How does a protein grip a surface where oily side chains sit among charges and hydroxyl groups? It has to cover the greasy parts without stranding polar groups that water would otherwise satisfy. That is the problem our nanobody faces on a putative bacterial endonuclease.

Here is the target: MKTSYVYILTNKYRTTFYIGITSELTKRIAEHQLGKGSLFTAKYNLKYLIYYEEFLDIQQAIKREKQLKSWKKDWKIDLVKKKNPELKTIELI

And here is the starting nanobody: QVQLVESGGRLVQTGGSLRLSCAASGDTFSDLDMGWFRQAPGKEREFVAAIMSGDGDTYYADSVAGRFTISRDNAKNTVALQMNSLKPEDTAIYYCAAEKERIRGGPKTYWGQGTQVTVSS

Folding the sequences together gives this model.
Amino acid sequence: MKTSYVYILTNKYRTTFYIGITSELTKRIAEHQLGKGSLFTAKYNLKYLIYYEEFLDIQQAIKREKQLKSWKKDWKIDLVKKKNPELKTIELI
Amino acid sequence: QVQLVESGGRLVQTGGSLRLSCAASGDTFSDLDMGWFRQAPGKEREFVAAIMSGDGDTYYADSVAGRFTISRDNAKNTVALQMNSLKPEDTAIYYCAAEKERIRGGPKTYWGQGTQVTVSS
């Protein structure tokens, strides 16, 4: 059974946030860290993972991704801070 | 599938202004990260500006910051590039680009055919 993930990347200064979706979180984050993740995110060093949610139902992941993309920046920050108050980078192995 | 059509490229004088437009069709426009790239003769294609899906954050290359403004109109499925204080070095073919994240297979990138901008001295 394949898991889907919705995740949030930020830059070094935690001033900009990118919402992504993937079935292979560790691989996708590694691509972003190597500057190979996206035509646009690589340009602005949006490569630090600070939050993710796991889904067994792909349609629920898609719905959540669209919801988070529609949120104001402050709402995204508030969500992340509930589990990661200092917006620290999450390291995956 | 996404199709992108640029328009508005033409000859303008140094110091002039020009507005490029890019019409997108074939997918949900609000899900697309959008941007502009340009390629001058004999040079590699370079980033100009981007406007992200969602909250609409914008980014600019250093060479155009303060002179160019990118915007999007989700009701019309268009992205625009307002170019002010044009210089001869802004002469290039300008390409609209779009990108959509996919759950499998990574991001999908779409390109327009380009529109020529020429800035005379």

We number sequentially along each chain, without an antibody numbering scheme. Nothing here is measured: structures and binding effects are all computed predictions. Each mutant is compared with the baseline, the best design up to that point.

## Positions 99 and 104

We swap Glu99→Leu and Arg104→Asn, both in the binder's CDR3 loop. The predicted verdict: destabilizing for binding.

Glu99 hydrogen-bonds to the target's Ser38 and the backbone of Leu39. Leucine still touches Ser38 and Phe40 but can make neither bond. Asn104 removes a positive charge near the target's Lys2 and bonds to its Ser23, while the binder's Glu101 loses its bond to target Tyr7. The lost bonds may outweigh the gain, though we cannot separate the swaps.

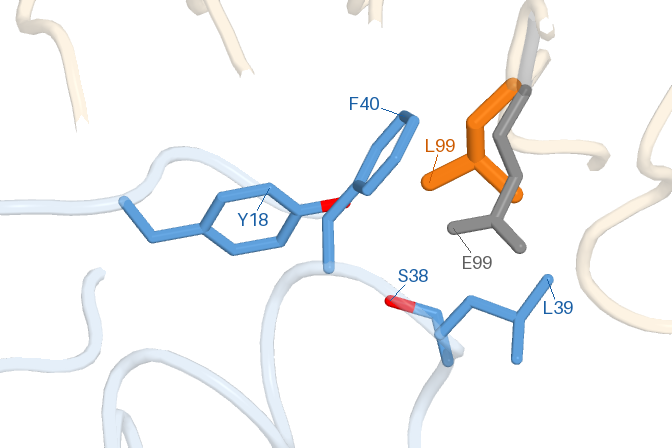
Glu99→Leu near Ser38, Leu39 and Phe40, with the old side chain gray, the new one orange and target residues blue. In every panel, a dashed line is a polar contact in that particular model; a bond that most other predictions lack is treated as absent in the text.

## Positions 35 and 55

For binding to the target, Gly35→Lys in CDR1 with Asp55→Gly in CDR2 is predicted to be detrimental.

Gly35 only grazes the target's Phe40, and Asp55 forms a salt bridge with its Lys76. The mutant cannot be placed reliably, so we have no new contacts to read. A charge beside an aromatic ring and a missing salt bridge are both plausible costs.

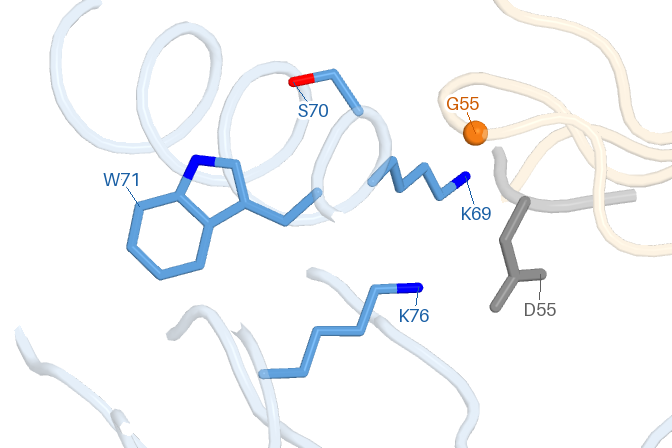
Asp55→Gly near the target's Lys69, Ser70, Trp71 and Lys76.

## Position 57

Asp57→Ser in CDR2: essentially no change in predicted binding.

Aspartate rests against the target's Thr16, whereas serine finds no lasting partner. Meanwhile the binder's Ser53 gains a hydrogen bond to target Lys69. The changes may cancel, or both may matter little. We keep the starting design.

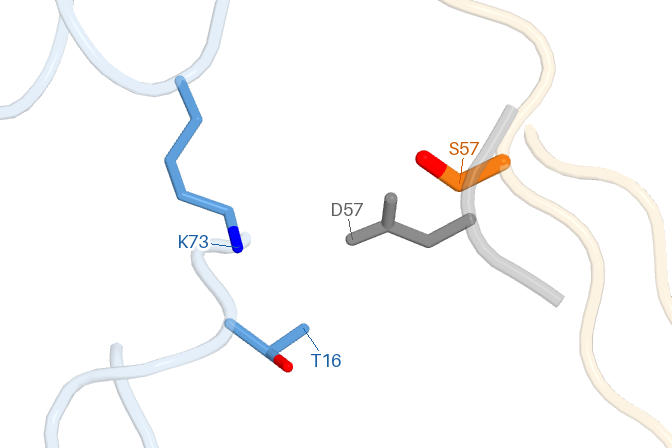
Asp57→Ser near the target's Thr16 and Lys73.

## Positions 55 and 103

Next come Asp55→Asn and, in CDR3, Ile103→Val. The computed verdict: stabilizing for binding.

Asn55 gives up the Lys76 salt bridge but lies against the target's Ser70 and hydrogen-bonds to the backbone of Lys69 and Trp71. Valine, one carbon shorter than isoleucine, loses target Thr22 and Ile62 while keeping Ile21, Ile58 and the backbone bonds to Ser23. The closer fit at 55 could explain the gain, but neither swap is tested alone. Both enter the baseline.

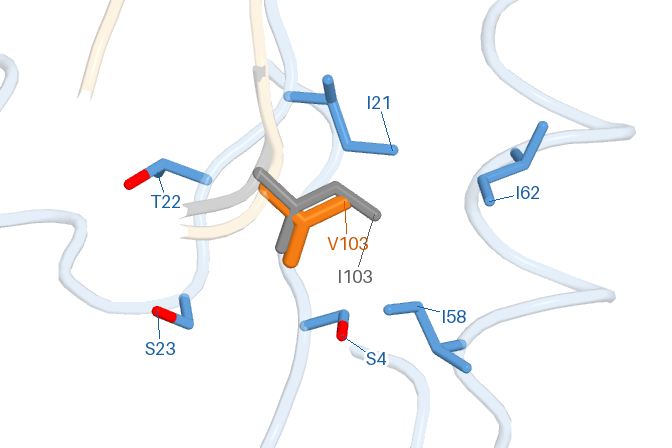
Ile103→Val near the target's Ile21, Thr22, Ser23, Ile58 and Ile62.

## Position 101

For binding, Glu101→Ser in CDR3 is predicted to be beneficial.

Look at what glutamate gives up: a salt bridge to the target's Arg28, a hydrogen bond to Tyr7 and contact with Ile21. Serine instead bonds to target Glu65, and the binder's Val103 regains Thr22. Perhaps a small hydroxyl is cheaper to bury than a carboxylate, especially near another acid. We carry Ser101 forward.

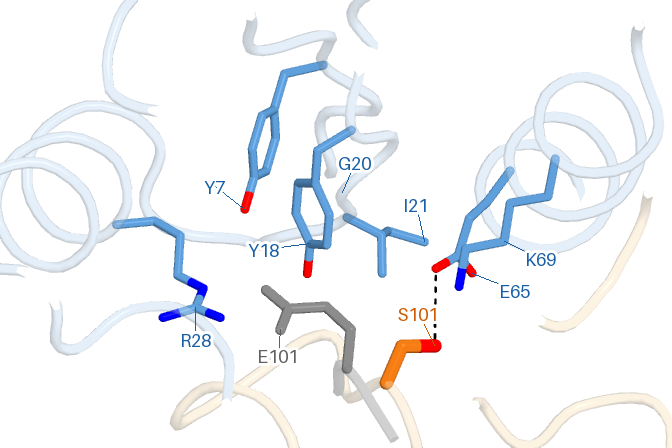
Glu101→Ser near the target's Tyr7, Ile21, Arg28 and Glu65.

## Position 104

Arg104→His: a binder predicted to be about as good.

Histidine, mostly uncharged, relieves the like-charge pairing with the target's Lys2 and hydrogen-bonds to Ser23. That sounds useful, but water may screen these interactions enough to make them minor. The baseline keeps arginine.

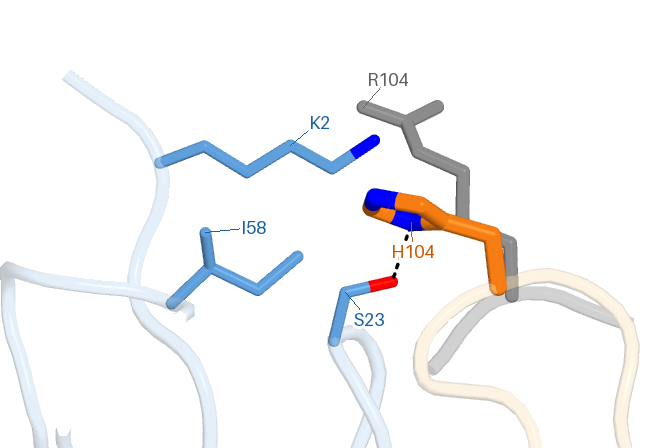
Arg104→His near the target's Lys2, Ser23 and Ile58.

## Positions 104 and 109

Now we combine Arg104→His with Thr109→Asn, also in CDR3. The predicted verdict: neutral for binding.

His104 again bonds to the target's Ser23. Asn109 settles against target Leu39, which threonine only brushes, while the binder's Val103 loses Thr22. These look like small trades, and we adopt neither swap.

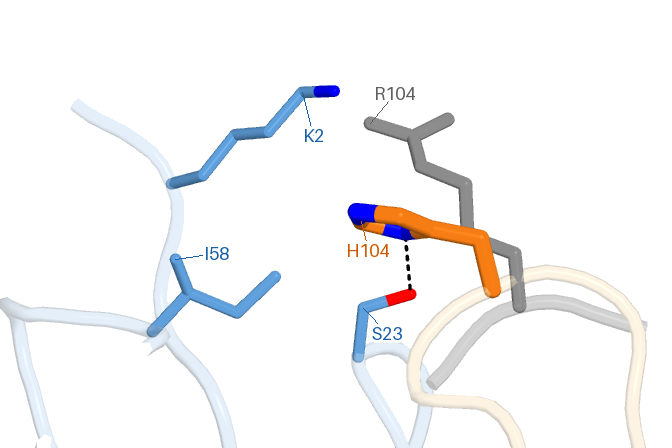
Arg104→His in the double mutant, near the target's Lys2, Ser23 and Ile58.

## An acid at 104, a ring at 109

For binding to the target, Arg104→Asp with Thr109→Trp is computed to be neutral.

Asp104 turns repulsion into a salt bridge with the target's Lys2 and also bonds to Ser23. Trp109 covers target Ser38 and Leu39. But the binder's Phe47 loses Lys43, and its Glu99 no longer packs against Leu39. Contacts may simply be redistributed, and the baseline stands.

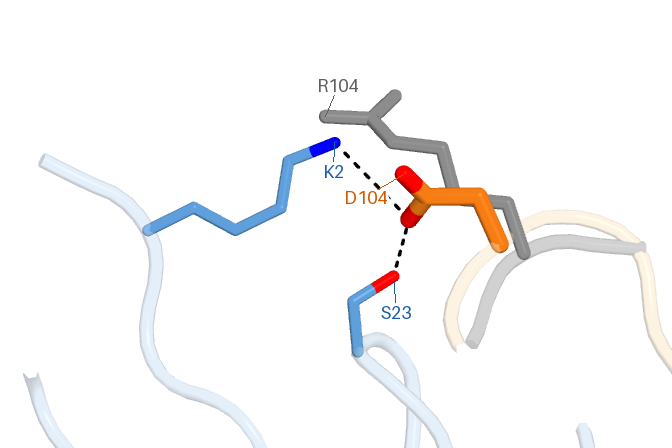
Arg104→Asp near the target's Lys2 and Ser23.

## Position 59

Tyr59→Gly in CDR2: a worse binder, by prediction.

The tyrosine lies against the target's Thr16 and Tyr44. Glycine hardly reaches Tyr44, and the binder's Asn55 also slips off target Ser70. Removing the ring probably uncovers surface and loosens the loop, so tyrosine stays.

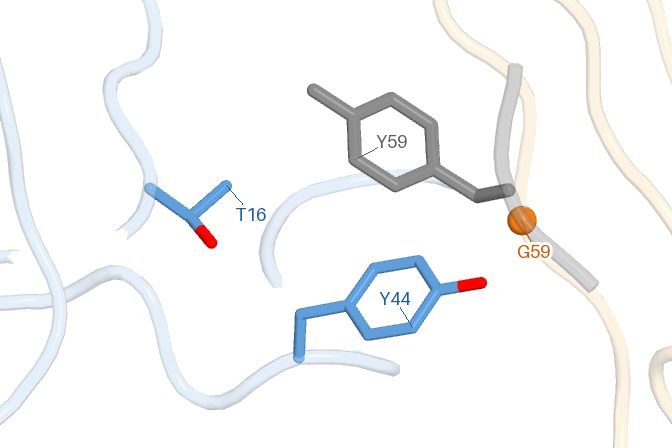
Tyr59→Gly near the target's Thr16 and Tyr44.

## Position 50

The swap is Ala50→Lys in CDR2. The predicted verdict: strongly destabilizing for binding.

Alanine's methyl group sits against the target's Phe40. Lysine keeps that contact, reaches Tyr44 and even hydrogen-bonds to the Phe40 backbone, so the contacts alone do not explain the loss. A long, charged side chain is probably costly in this tight spot. We keep alanine.

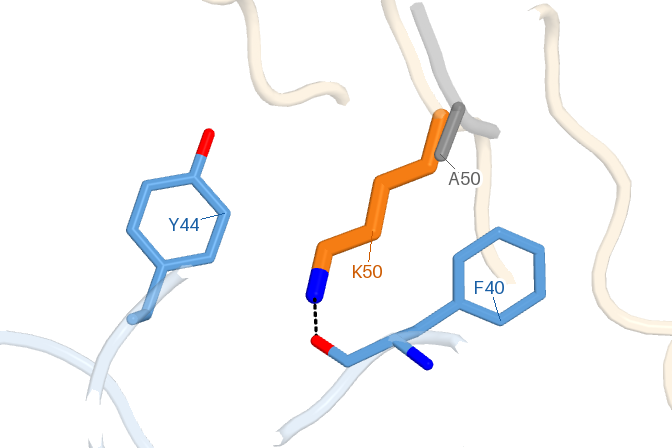
Ala50→Lys near the target's Phe40 and Tyr44.

## Positions 55 and 102

For binding, Asn55→Gly with Arg102→Met in CDR3 is predicted to be highly detrimental.

Gly55 keeps the backbone bond to the target's Lys69 but loses Ser70 and Trp71. At 102, both arginine and methionine merely skim target Ile21. The visible damage is at 55, although losing arginine's charge could matter too. Both swaps are dropped.

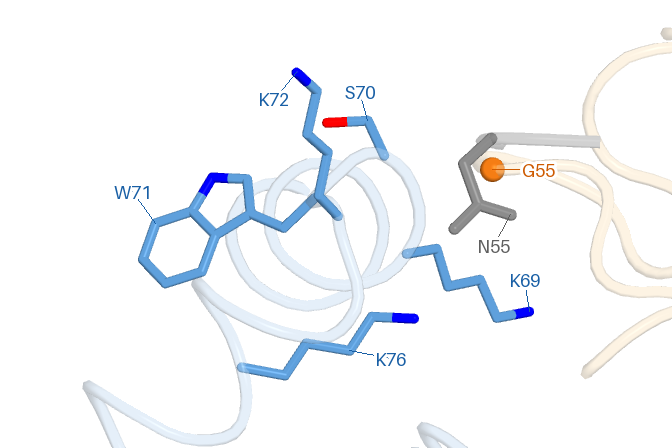
Asn55→Gly near the target's Lys69, Ser70 and Trp71.

## Position 35

Gly35→Ile: a much better binder in the prediction.

Where glycine offers almost nothing, isoleucine meets the target's Leu39. The interface shifts around it. The binder's Tyr59 gains Phe40, Thr109 gains Leu39, and the Gly105 backbone bonds to Arg28. In exchange, its Asp33 and Phe37 leave Phe40, and Glu99 loses the Ser38 hydrogen bond. Filling a gap with hydrocarbon is the likely benefit, one that the earlier charged lysine would not supply as well. Ile35 joins the baseline.

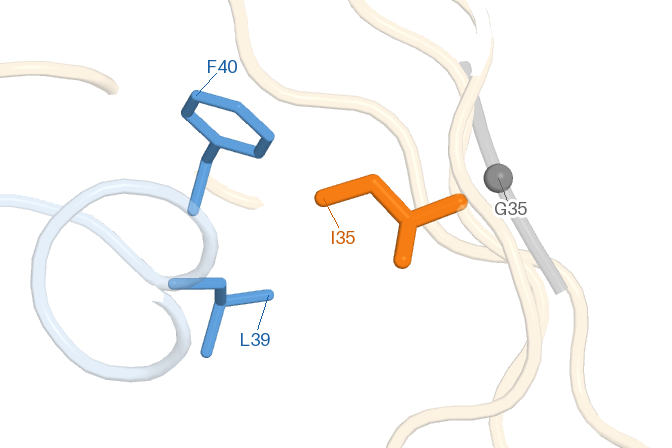
Gly35→Ile near the target's Leu39 and Phe40.

## An aromatic ring at 50

We try Ala50→His. The computed verdict: destabilizing for binding.

Histidine touches the target's Phe40 as alanine does, but the binder's Ile35 and Trp111 lose Leu39, and its Tyr60 backbone loses a hydrogen bond to Tyr44. As with lysine, bulk seems to be the trouble, perhaps wedging the surfaces apart. Alanine stays.

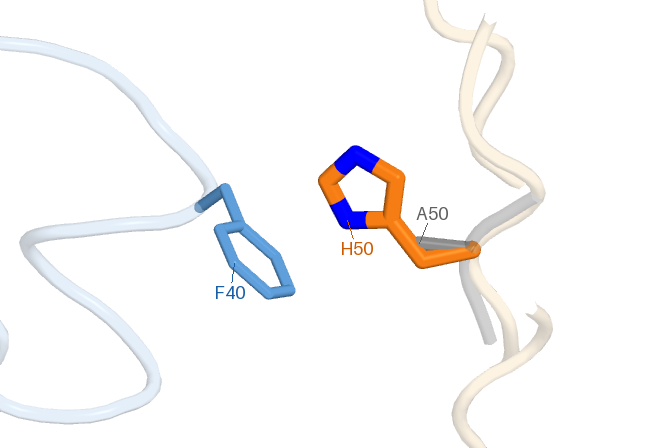
Ala50→His beside the target's Phe40.

## Position 106

For binding to the target, Gly106→Leu in CDR3 is predicted to be neutral.

Glycine scarcely meets the target's Arg28, while leucine reaches its Glu31 and Gly37. Those partners offer little oily surface, which may be why the added contact buys nothing. We leave glycine in place.

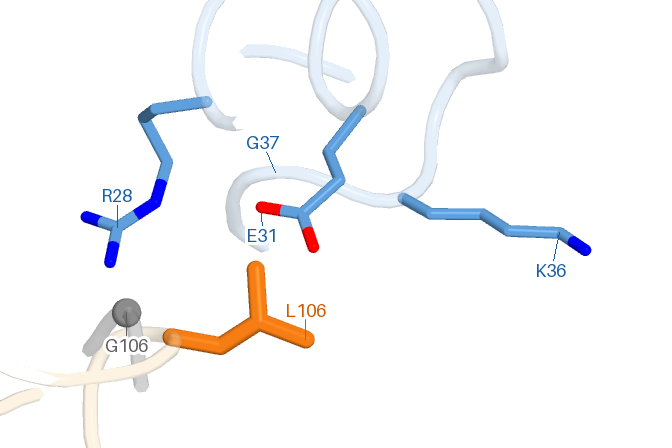
Gly106→Leu near the target's Arg28, Glu31 and Gly37.

## Positions 99 and 107

Glu99→Ile with Pro107→Val in CDR3: a much worse binder, as modelled.

In the baseline, Glu99 lies against the target's Ser38 and Leu39 and bonds to the Leu39 backbone, while Pro107 lightly touches the surface nearby. No dependable binding arrangement emerges for the mutant. Isoleucine cannot make that bond, and losing proline may relax the loop, but we cannot apportion the cost. Neither swap is kept.

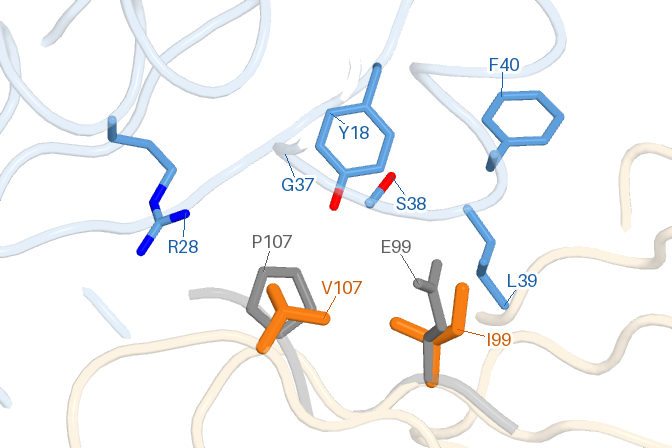
Glu99→Ile and Pro107→Val, overlaid on the baseline's pose near the target's Arg28, Ser38, Leu39 and Phe40.

## Proline at 50

Here the swap is Ala50→Pro. The predicted verdict: neutral for binding.

Proline keeps the contact with the target's Phe40, and the binder's Phe47 gains one there. However, its Tyr60 loses the bond to Tyr44 and Thr109 leaves Leu39. Compact and nonpolar, proline apparently fits where lysine and histidine do not. The baseline is unchanged.

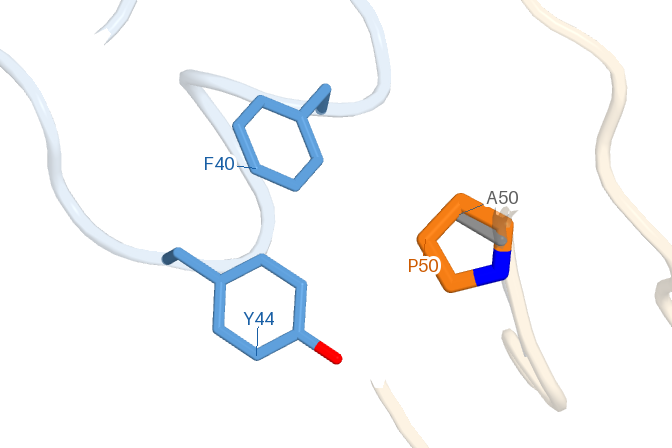
Ala50→Pro near the target's Phe40 and Tyr44.

## What this target wants

Our best design carries Gly35→Ile, Asp55→Asn, Glu101→Ser and Ile103→Val. It has a confidently modelled interface and is predicted to bind far better than the start.

Its sequence is: QVQLVESGGRLVQTGGSLRLSCAASGDTFSDLDMIWFRQAPGKEREFVAAIMSGNGDTYYADSVAGRFTISRDNAKNTVALQMNSLKPEDTAIYYCAAEKSRVRGGPKTYWGQGTQVTVSS

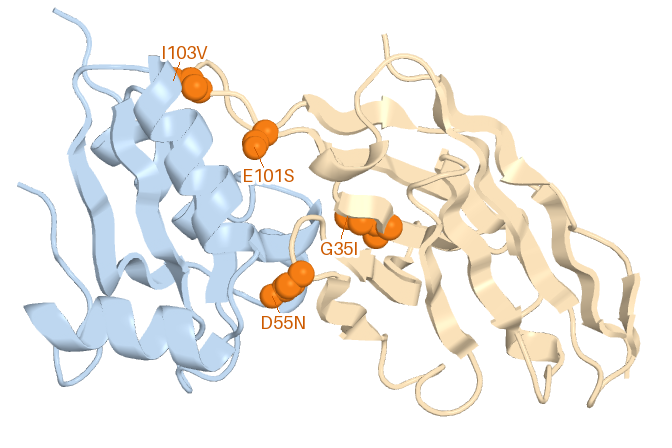
The final complex, with the target pale blue, the binder pale orange and the changed side chains as orange spheres.

The predictions favor a snug, largely nonpolar cover for the target's Leu39, Phe40 and Tyr44. On the binder, that means isoleucine at 35, a compact residue at 50 and tyrosine at 59, supported by Phe37, Phe47, Met52 and Trp111. Val103 covers a second patch at target Ile21 and Ile58.

Around these patches, they favor well-placed polar groups: Ser101 facing the target's Glu65 and, on the evidence of paired swaps, Asn55 and Glu99 bonding to target backbone. Binder positions 57, 104, 106 and 109 look tolerant, but none of the changes tried there brings a predicted gain.

They argue against bulky polar residues at 50 and glycine at 59, and less directly against lysine at 35, glycine at 55 and hydrocarbon at 99. On this surface, a side chain's fit appears to matter more than an extra salt bridge.